Side-chain replacements in a minibinder against a thioesterase domain-containing protein

The target is a thioesterase domain-containing protein from leotiomyceta, possibly a single domain of it: MSSSSTTATKTPLESVQACWARVSQNSPIYNFLLSDVVLTSATNGSMVATLPVSPDHLNSKGVLHGSVSATIVDWAGGMAIASTGLEKTGVSTDIHISYVSSAKLGDRLVIEANVTKVGRNMGFTTVTIYKAAAEGGDENKTVVAHGTHTKYILRDQQK

The starting design is a 64-residue minibinder: GAEDTMNQVRLLHRVFVAGGEDMDDFFRFFRRVFRRMYEKGLVTKRELDQALRALDQLERDHNS

Predicted complex (target, then binder):
Amino acid sequence: MSSSSTTATKTPLESVQACWARVSQNSPIYNFLLSDVVLTSATNGSMVATLPVSPDHLNSKGVLHGSVSATIVDWAGGMAIASTGLEKTGVSTDIHISYVSSAKLGDRLVIEANVTKVGRNMGFTTVTIYKAAAEGGDENKTVVAHGTHTKYILRDQQK
Amino acid sequence: GAEDTMNQVRLLHRVFVAGGEDMDDFFRFFRRVFRRMYEKGLVTKRELDQALRALDQLERDHNS
Repeated sequence: MSSSSTTATKTPLESVQACWARVSQNSPIYNFLLSDVVLTSATNGSMVATLPVSPDHLNSKGVLHGSVSATIVDWAGGMAIASTGLEKTGVSTDIHISYVSSAKLGDRLVIEANVTKVGRNMGFTTVTIYKAAAEGGDENKTVVAHGTHTKYILRDQQK
Repeated sequence: GAEDTMNQVRLLHRVFVAGGEDMDDFFRFFRRVFRRMYEKGLVTKRELDQALRALDQLERDHNS
């Protein structure tokens, strides 16, 4: 019979949840912009979350501000690395983002983040932000933004 | 801390500039964000004032 490891390890989702709890206390920007995030799932090297677009996310034209998308790519890259079990996910060296389409007040963002590679001192991730229809799950989702996020991992901070 | 928060804003500024967006809209957005943070108790008045001064400086540097 196959069973989970008897060593006391966190699941990927538990690792992401613990990381999110810690970084939200240390970042007013994450706390303010991303407090309504719902962590949906995570596997080793992958996480999915949702975020409803609220008035505080809007630019002067009444649509999702590109800086919110950039904040999500920044945040979600760290969460993808956390899903591998690292307690501290390092510092950002590069973020690149393509703004593909707009999102409006009331849209539900679906955030998918994946590790490309976690090496000794570098983590490479991708993040895609979709907007999804209220009904019908993921088959109707549309890309809002896509990004890459590279982090330098500070190994002396891992406990 | 306030320094770490402003380093995060500077990173987002660099990412946003690369995208070619309206930079007056960037600074107006983040001033609103910090004021809203203060209203919600996420930053102190001192931290708000520091952030607004740092945003003013970042805007001057961007425009020079």

All structures and binding outcomes described here are computed, not measured.

The first variant is L12Y, and its predicted affinity improves on that of the starting design. L12, on the binder's first helix, lies against A70 and T71 of a target helix. Tyrosine keeps both contacts and extends to target D74, with which it forms a hydrogen bond, while binder V15 picks up target I97. The likely advantage is that the ring covers the same surface as leucine while delivering a hydroxyl to the carboxylate beyond. This variant becomes the template, the best design so far, on which further replacements are made.

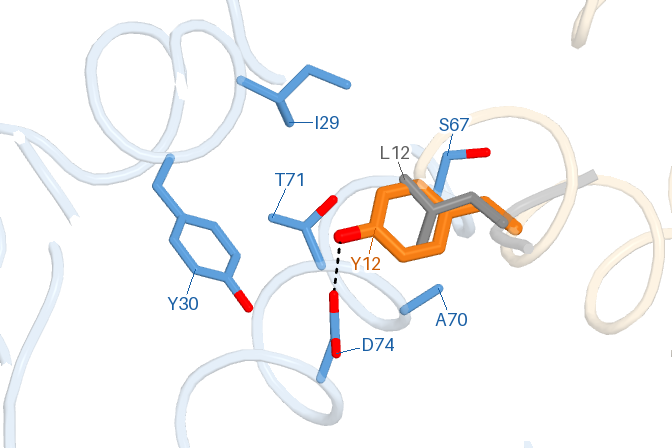
L12Y, with the old side chain in gray, the new one in orange, and target residues including A70, T71 and D74 in blue. Dashes in these pictures mark polar contacts in a single prediction; the text follows the consensus of the predictions, so the two can differ.

Following D25Y+F30Y+K40E, the binder is predicted to bind more weakly than the template. All three positions lie on its second helix. D25 hydrogen-bonds to target S60 and H65; tyrosine gives up those side-chain bonds, keeping a backbone bond to H65 and resting against K61 and H65. Binder Y30 meets target S67 much as phenylalanine does, and E40 largely loses the contact that lysine makes with target F32. A new contact between binder E21 and target Y99 does not compensate. The losses at 25 and 40 are both plausible causes, and the template stays as it is.

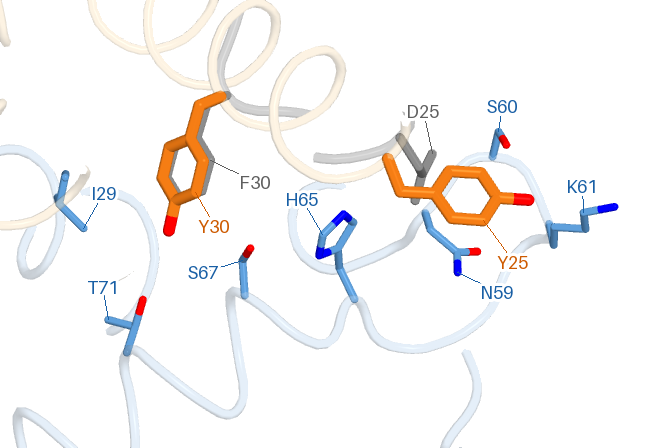
D25Y+F30Y, shown with target residues including S60, K61, H65 and S67.

The computed effect of F16Y+E21Q+F30W is better engagement of the target. On the first helix, Y16 retains the contacts with target H65 and G66 but loses S67. In the binder's connecting loop, Q21 settles against target Y99, which glutamate only grazes. W30 stays on target S67, adds a hydrogen bond to it and reaches target I29. An indole offers both a broad nonpolar face and an NH donor, which would suit this mixed patch, although the gain cannot be assigned to any single replacement. All three pass into the template.

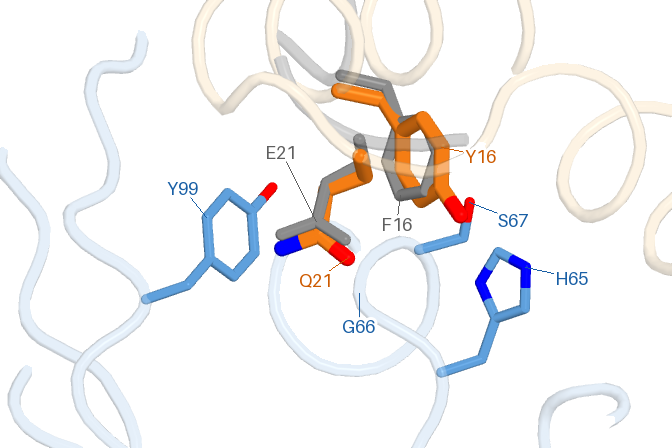
F16Y+E21Q beside target H65, G66, S67 and Y99.

D25E appears inconsequential for predicted binding. Like aspartate, glutamate lies against target N59 and makes the backbone-mediated hydrogen bonds with S60 and H65. It also adds packing and a side-chain hydrogen bond at S60. This target loop seems to accept a carboxylate at either length without rewarding the extra contact, and the template keeps D25.

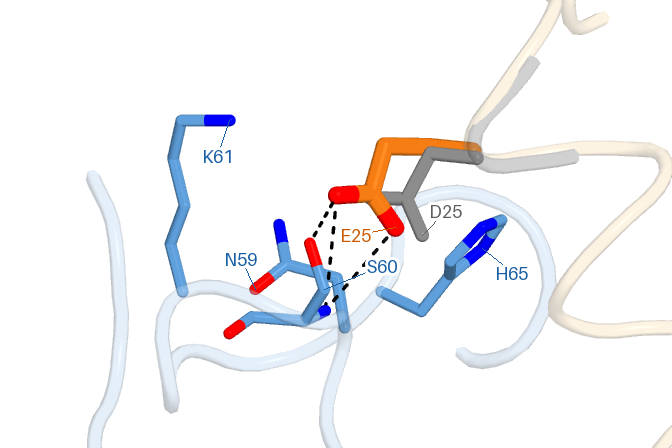
D25E with target N59, S60, K61 and H65.

Predicted affinity for the target after T5I is essentially unchanged. T5, near the start of the first helix, rests on target I29, and isoleucine covers P28 as well. A hydrophobic side chain is a reasonable match for those residues, but the wider contact brings no clear benefit and is not carried forward.

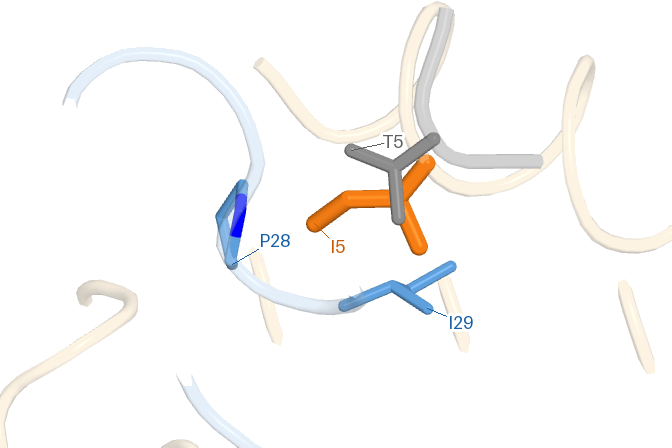
T5I next to target P28 and I29.

For R28S+F29L+W30I, predicted affinity is severely compromised. On the second helix, R28 has only a glancing contact with target S60, and serine makes no lasting one. F29 sits against target H65, S67 and V68, whereas leucine keeps H65 and otherwise shifts to target F32 and L33. Isoleucine at 30 loses both the packing and the hydrogen bond of tryptophan. Contacts also rearrange farther away, with binder Y12 leaving target A70 and binder M37 leaving target I29. Removing adjacent aromatic rings probably disturbs how the helices seat, though the individual costs are unresolved. The variant is set aside.

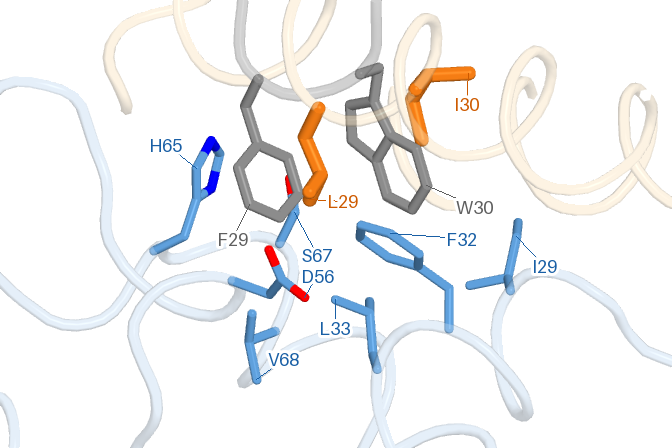
F29L+W30I among target residues including I29, F32, H65, S67 and V68.

Following Q8E, the binder is expected to bind about as strongly as before. This first-helix position stays against target I29 but loses its hydrogen bond to target S27, while binder Y16 gains one to target H65. Either the S27 bond is worth little or the changes offset each other. The template retains Q8.

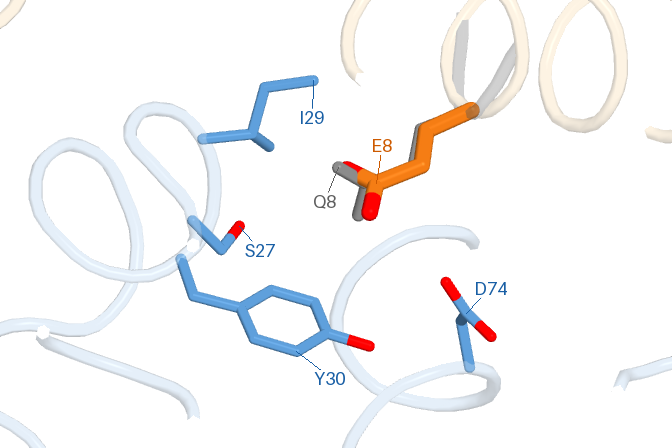
Q8E with target S27, I29, Y30 and D74.

The modelled effect of Y12F+F26L+R32K is a large reduction in target engagement. F12 occupies the same patch of target A70, T71 and D74 as tyrosine, but has no hydroxyl to bond with D74. On the second helix, K32 loses arginine's hydrogen bond to the backbone of target L58. Position 26 hardly reaches the target with either side chain, although a smaller residue could alter packing within the binder. Leaving D74 beside a ring with no donor is an appealing explanation, but this variant does not isolate it. None of the replacements is kept.

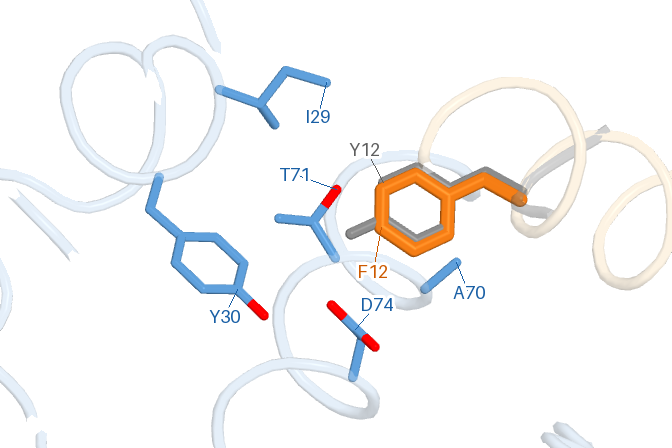
Y12F, shown with target residues including A70, T71 and D74.

R32M appears to make little difference to predicted binding. Methionine gives up the hydrogen bond to the backbone of target L58 and merely brushes target D56, while binder R28 comes to lie against target S60. The L58 bond therefore looks dispensable, which suggests that the preceding loss owes more to position 12 or 26. R32 remains in the template.

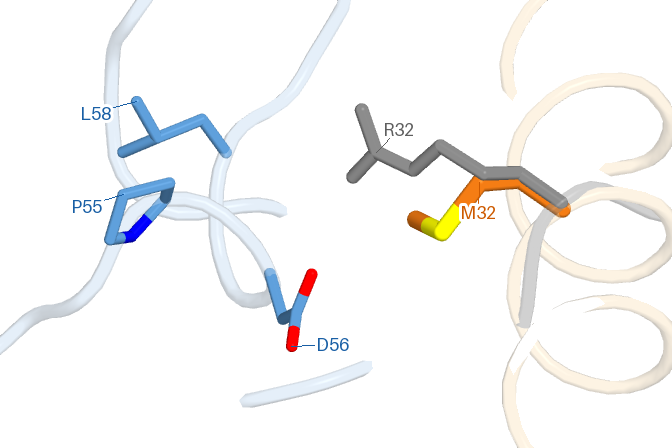
R32M near target P55, D56 and L58.

Computed affinity after F29S is reduced. Serine still touches target H65 and even hydrogen-bonds to it, and binder R28 gains a bond to target S60, but the ring's packing against target S67 and V68 is gone. The new polar contacts apparently cannot replace the surface that phenylalanine buries. Here position 29 is tested alone, giving direct support for keeping F29.

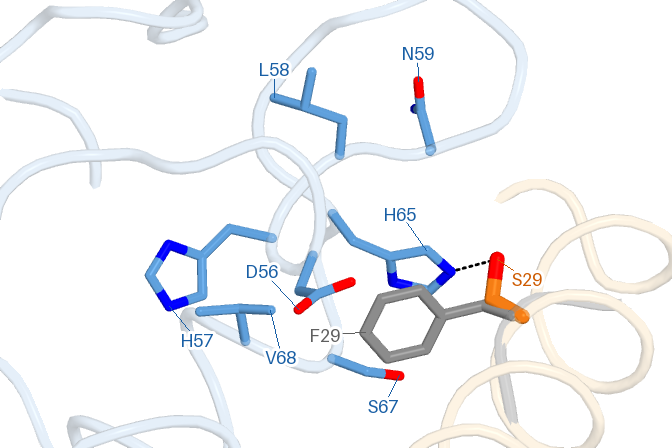
F29S among target residues including H57, H65, S67 and V68.

For T5V, predicted affinity is about level with the template. Valine exchanges threonine's hydroxyl for a methyl and touches target P28 as well as I29, while binder M37 loses its contact with I29. As with isoleucine, making this position more hydrophobic has no evident return, and T5 stays.

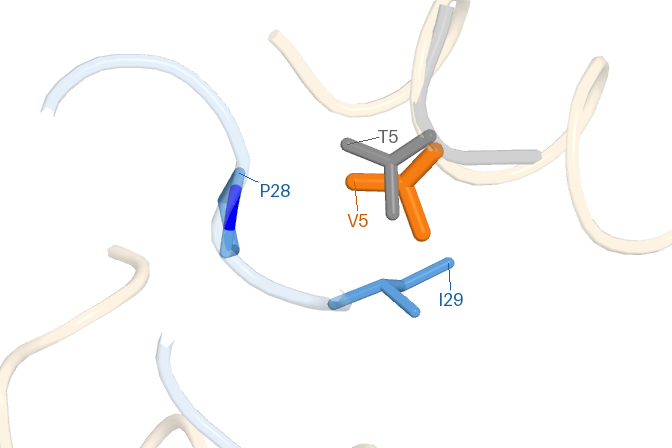
T5V beside target P28 and I29.

Following Y12W, the binder is predicted to bind far more weakly. Tryptophan still covers target A70, T71 and D74 and extends to I95, but its hydrogen bond goes to T71 instead of D74. Binder L11 and V15 both lose their packing on target I95, and binder Q8 loses its bond to target S27. The bulkier ring seems to displace its neighbors on the first helix from the target strand. Tyrosine is retained, and its combination of size and a hydroxyl for D74 would account for every result at this position.

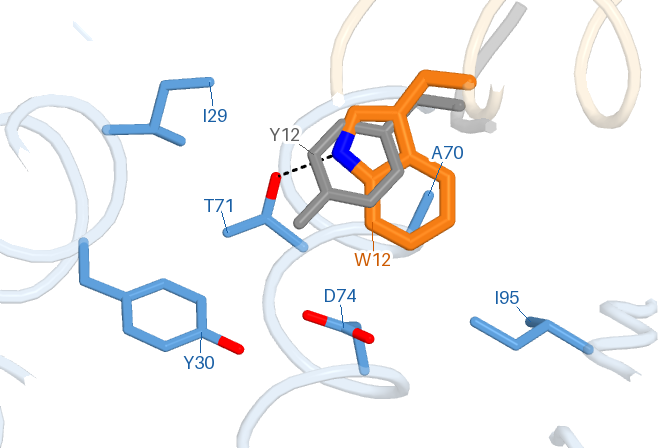
W in place of Y at binder position 12 (Y12W), with target residues including T71, D74 and I95.

T5F leaves modelled target engagement comparable to the template's. The ring adds target P28 to the existing I29 contact, just as the aliphatic replacements do, and binder D25 slips away from target N59. Position 5 seems to be a permissive site where extra bulk neither helps nor hurts. The template is unchanged.

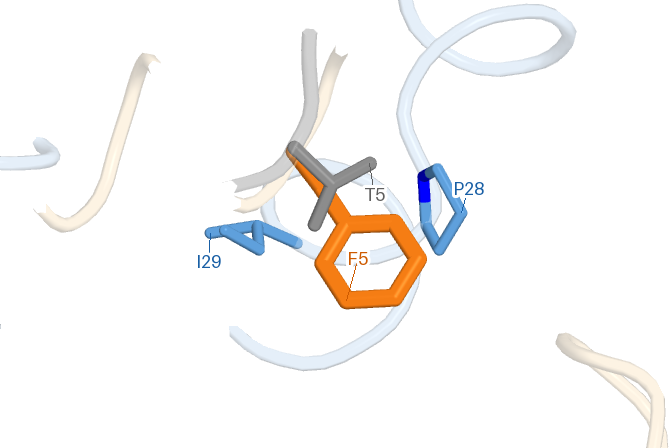
T5F with target P28 and I29.

Y16A appears beneficial to predicted binding. Tyrosine lies against target H65 and G66, whereas alanine loses both and only skims target Y99. Meanwhile, binder D25 regains its side-chain hydrogen bond to target H65 and gives up its packing on N59. The contacts of residue 16 alone do not explain the improvement. One possibility is that tyrosine crowds H65 and that removing it lets D25 take up a better geometry. A16 enters the template.

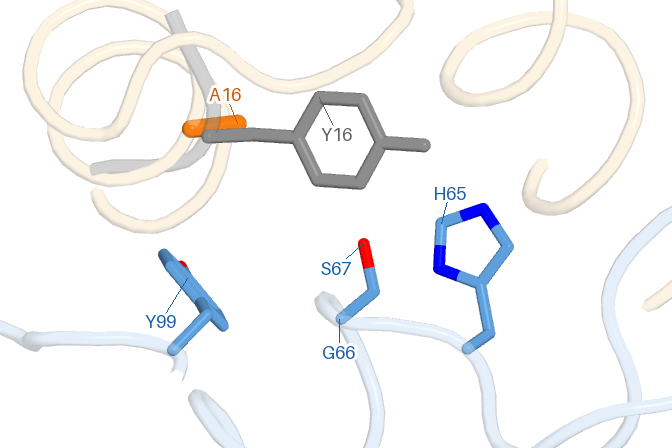
Y16A beside target H65, G66, S67 and Y99.

Expected affinity after Q8R+Q21I+D25S is much the same. R8 trades the hydrogen bond with target S27 for a salt bridge to D74 and packing on Y30, while keeping I29. Binder I21 rests on target Y99 as glutamine does. Binder S25 keeps the hydrogen bonds to target H65 but loses those to S60. A gain at 8 may cancel a loss at 25, or each replacement may be nearly neutral. The set is not carried forward.

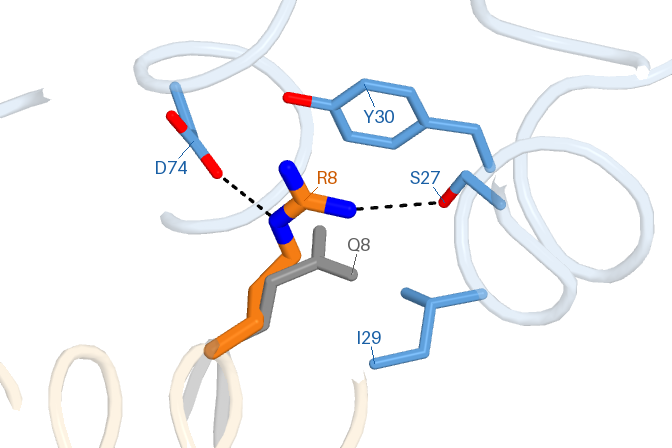
Q8R with target S27, I29, Y30 and D74.

For R36M, predicted affinity is effectively unaltered. R36, on the second helix, lies across target F32 and forms a salt bridge with target D56. Methionine preserves the packing without the charge, suggesting that the salt bridge adds little, as is common for ion pairs open to solvent. The template keeps R36.

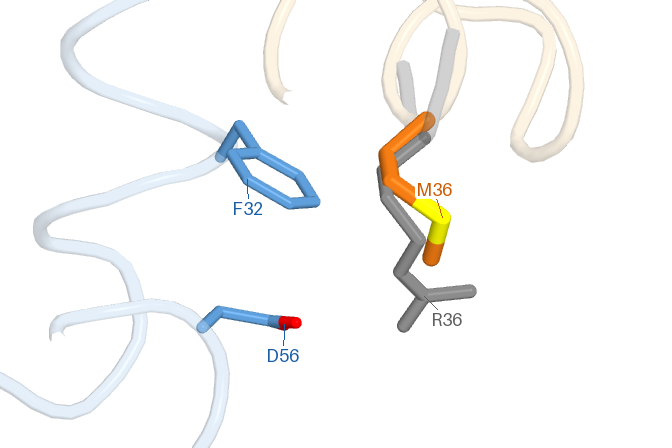
R36M next to target F32 and D56.

The best design overall is the template reached with Y16A, which differs from the start by L12Y+F16A+E21Q+F30W. It is predicted to bind far better than the starting design, and its interface is modelled with confidence.

Its sequence is: GAEDTMNQVRLYHRVAVAGGQDMDDFFRFWRRVFRRMYEKGLVTKRELDQALRALDQLERDHNS

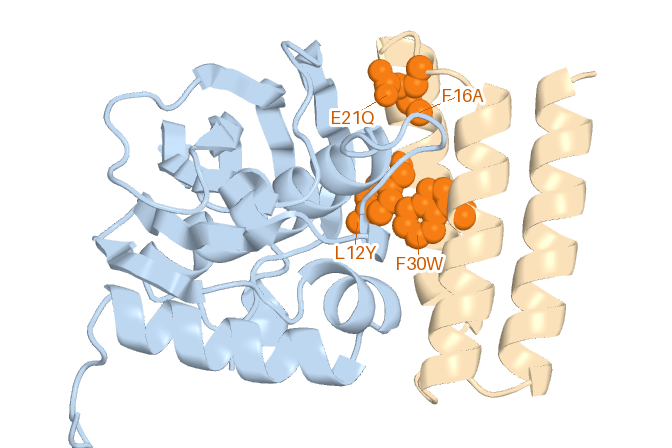
The whole final complex, with the target in pale blue, the binder in pale orange and the side chains that differ from the start as orange spheres.

On the binder's first helix, the predictions favor tyrosine at 12, lying over target A70 and T71 and bonding to D74, with nonpolar L11 and V15 against the target strand that carries I95 and I97. At 16 they prefer alanine to tyrosine. On the second helix they favor phenylalanine at 29 against target H65, S67 and V68, and a polar residue at 25, such as aspartate or glutamate, that can hydrogen-bond to the target's S60 and H65 loop. Tryptophan at 30, spanning target I29 and S67, and glutamine at 21, on target Y99, also belong to the favored design, though neither is tested alone. Binder V33, R36, M37, K40 and L42 cover target F32, a patch probably worth preserving.

Binder positions 5, 8, 32 and 36 tolerate the single replacements tried, so an added contact or a lost polar bond there says little about predicted affinity. The changes to avoid are tryptophan at 12 and serine at 29. Combined replacements also argue, less directly, against removing the hydroxyl at 12, shrinking F26, exchanging the rings at 29 and 30 for aliphatic side chains, or introducing tyrosine at 25 and glutamate at 40.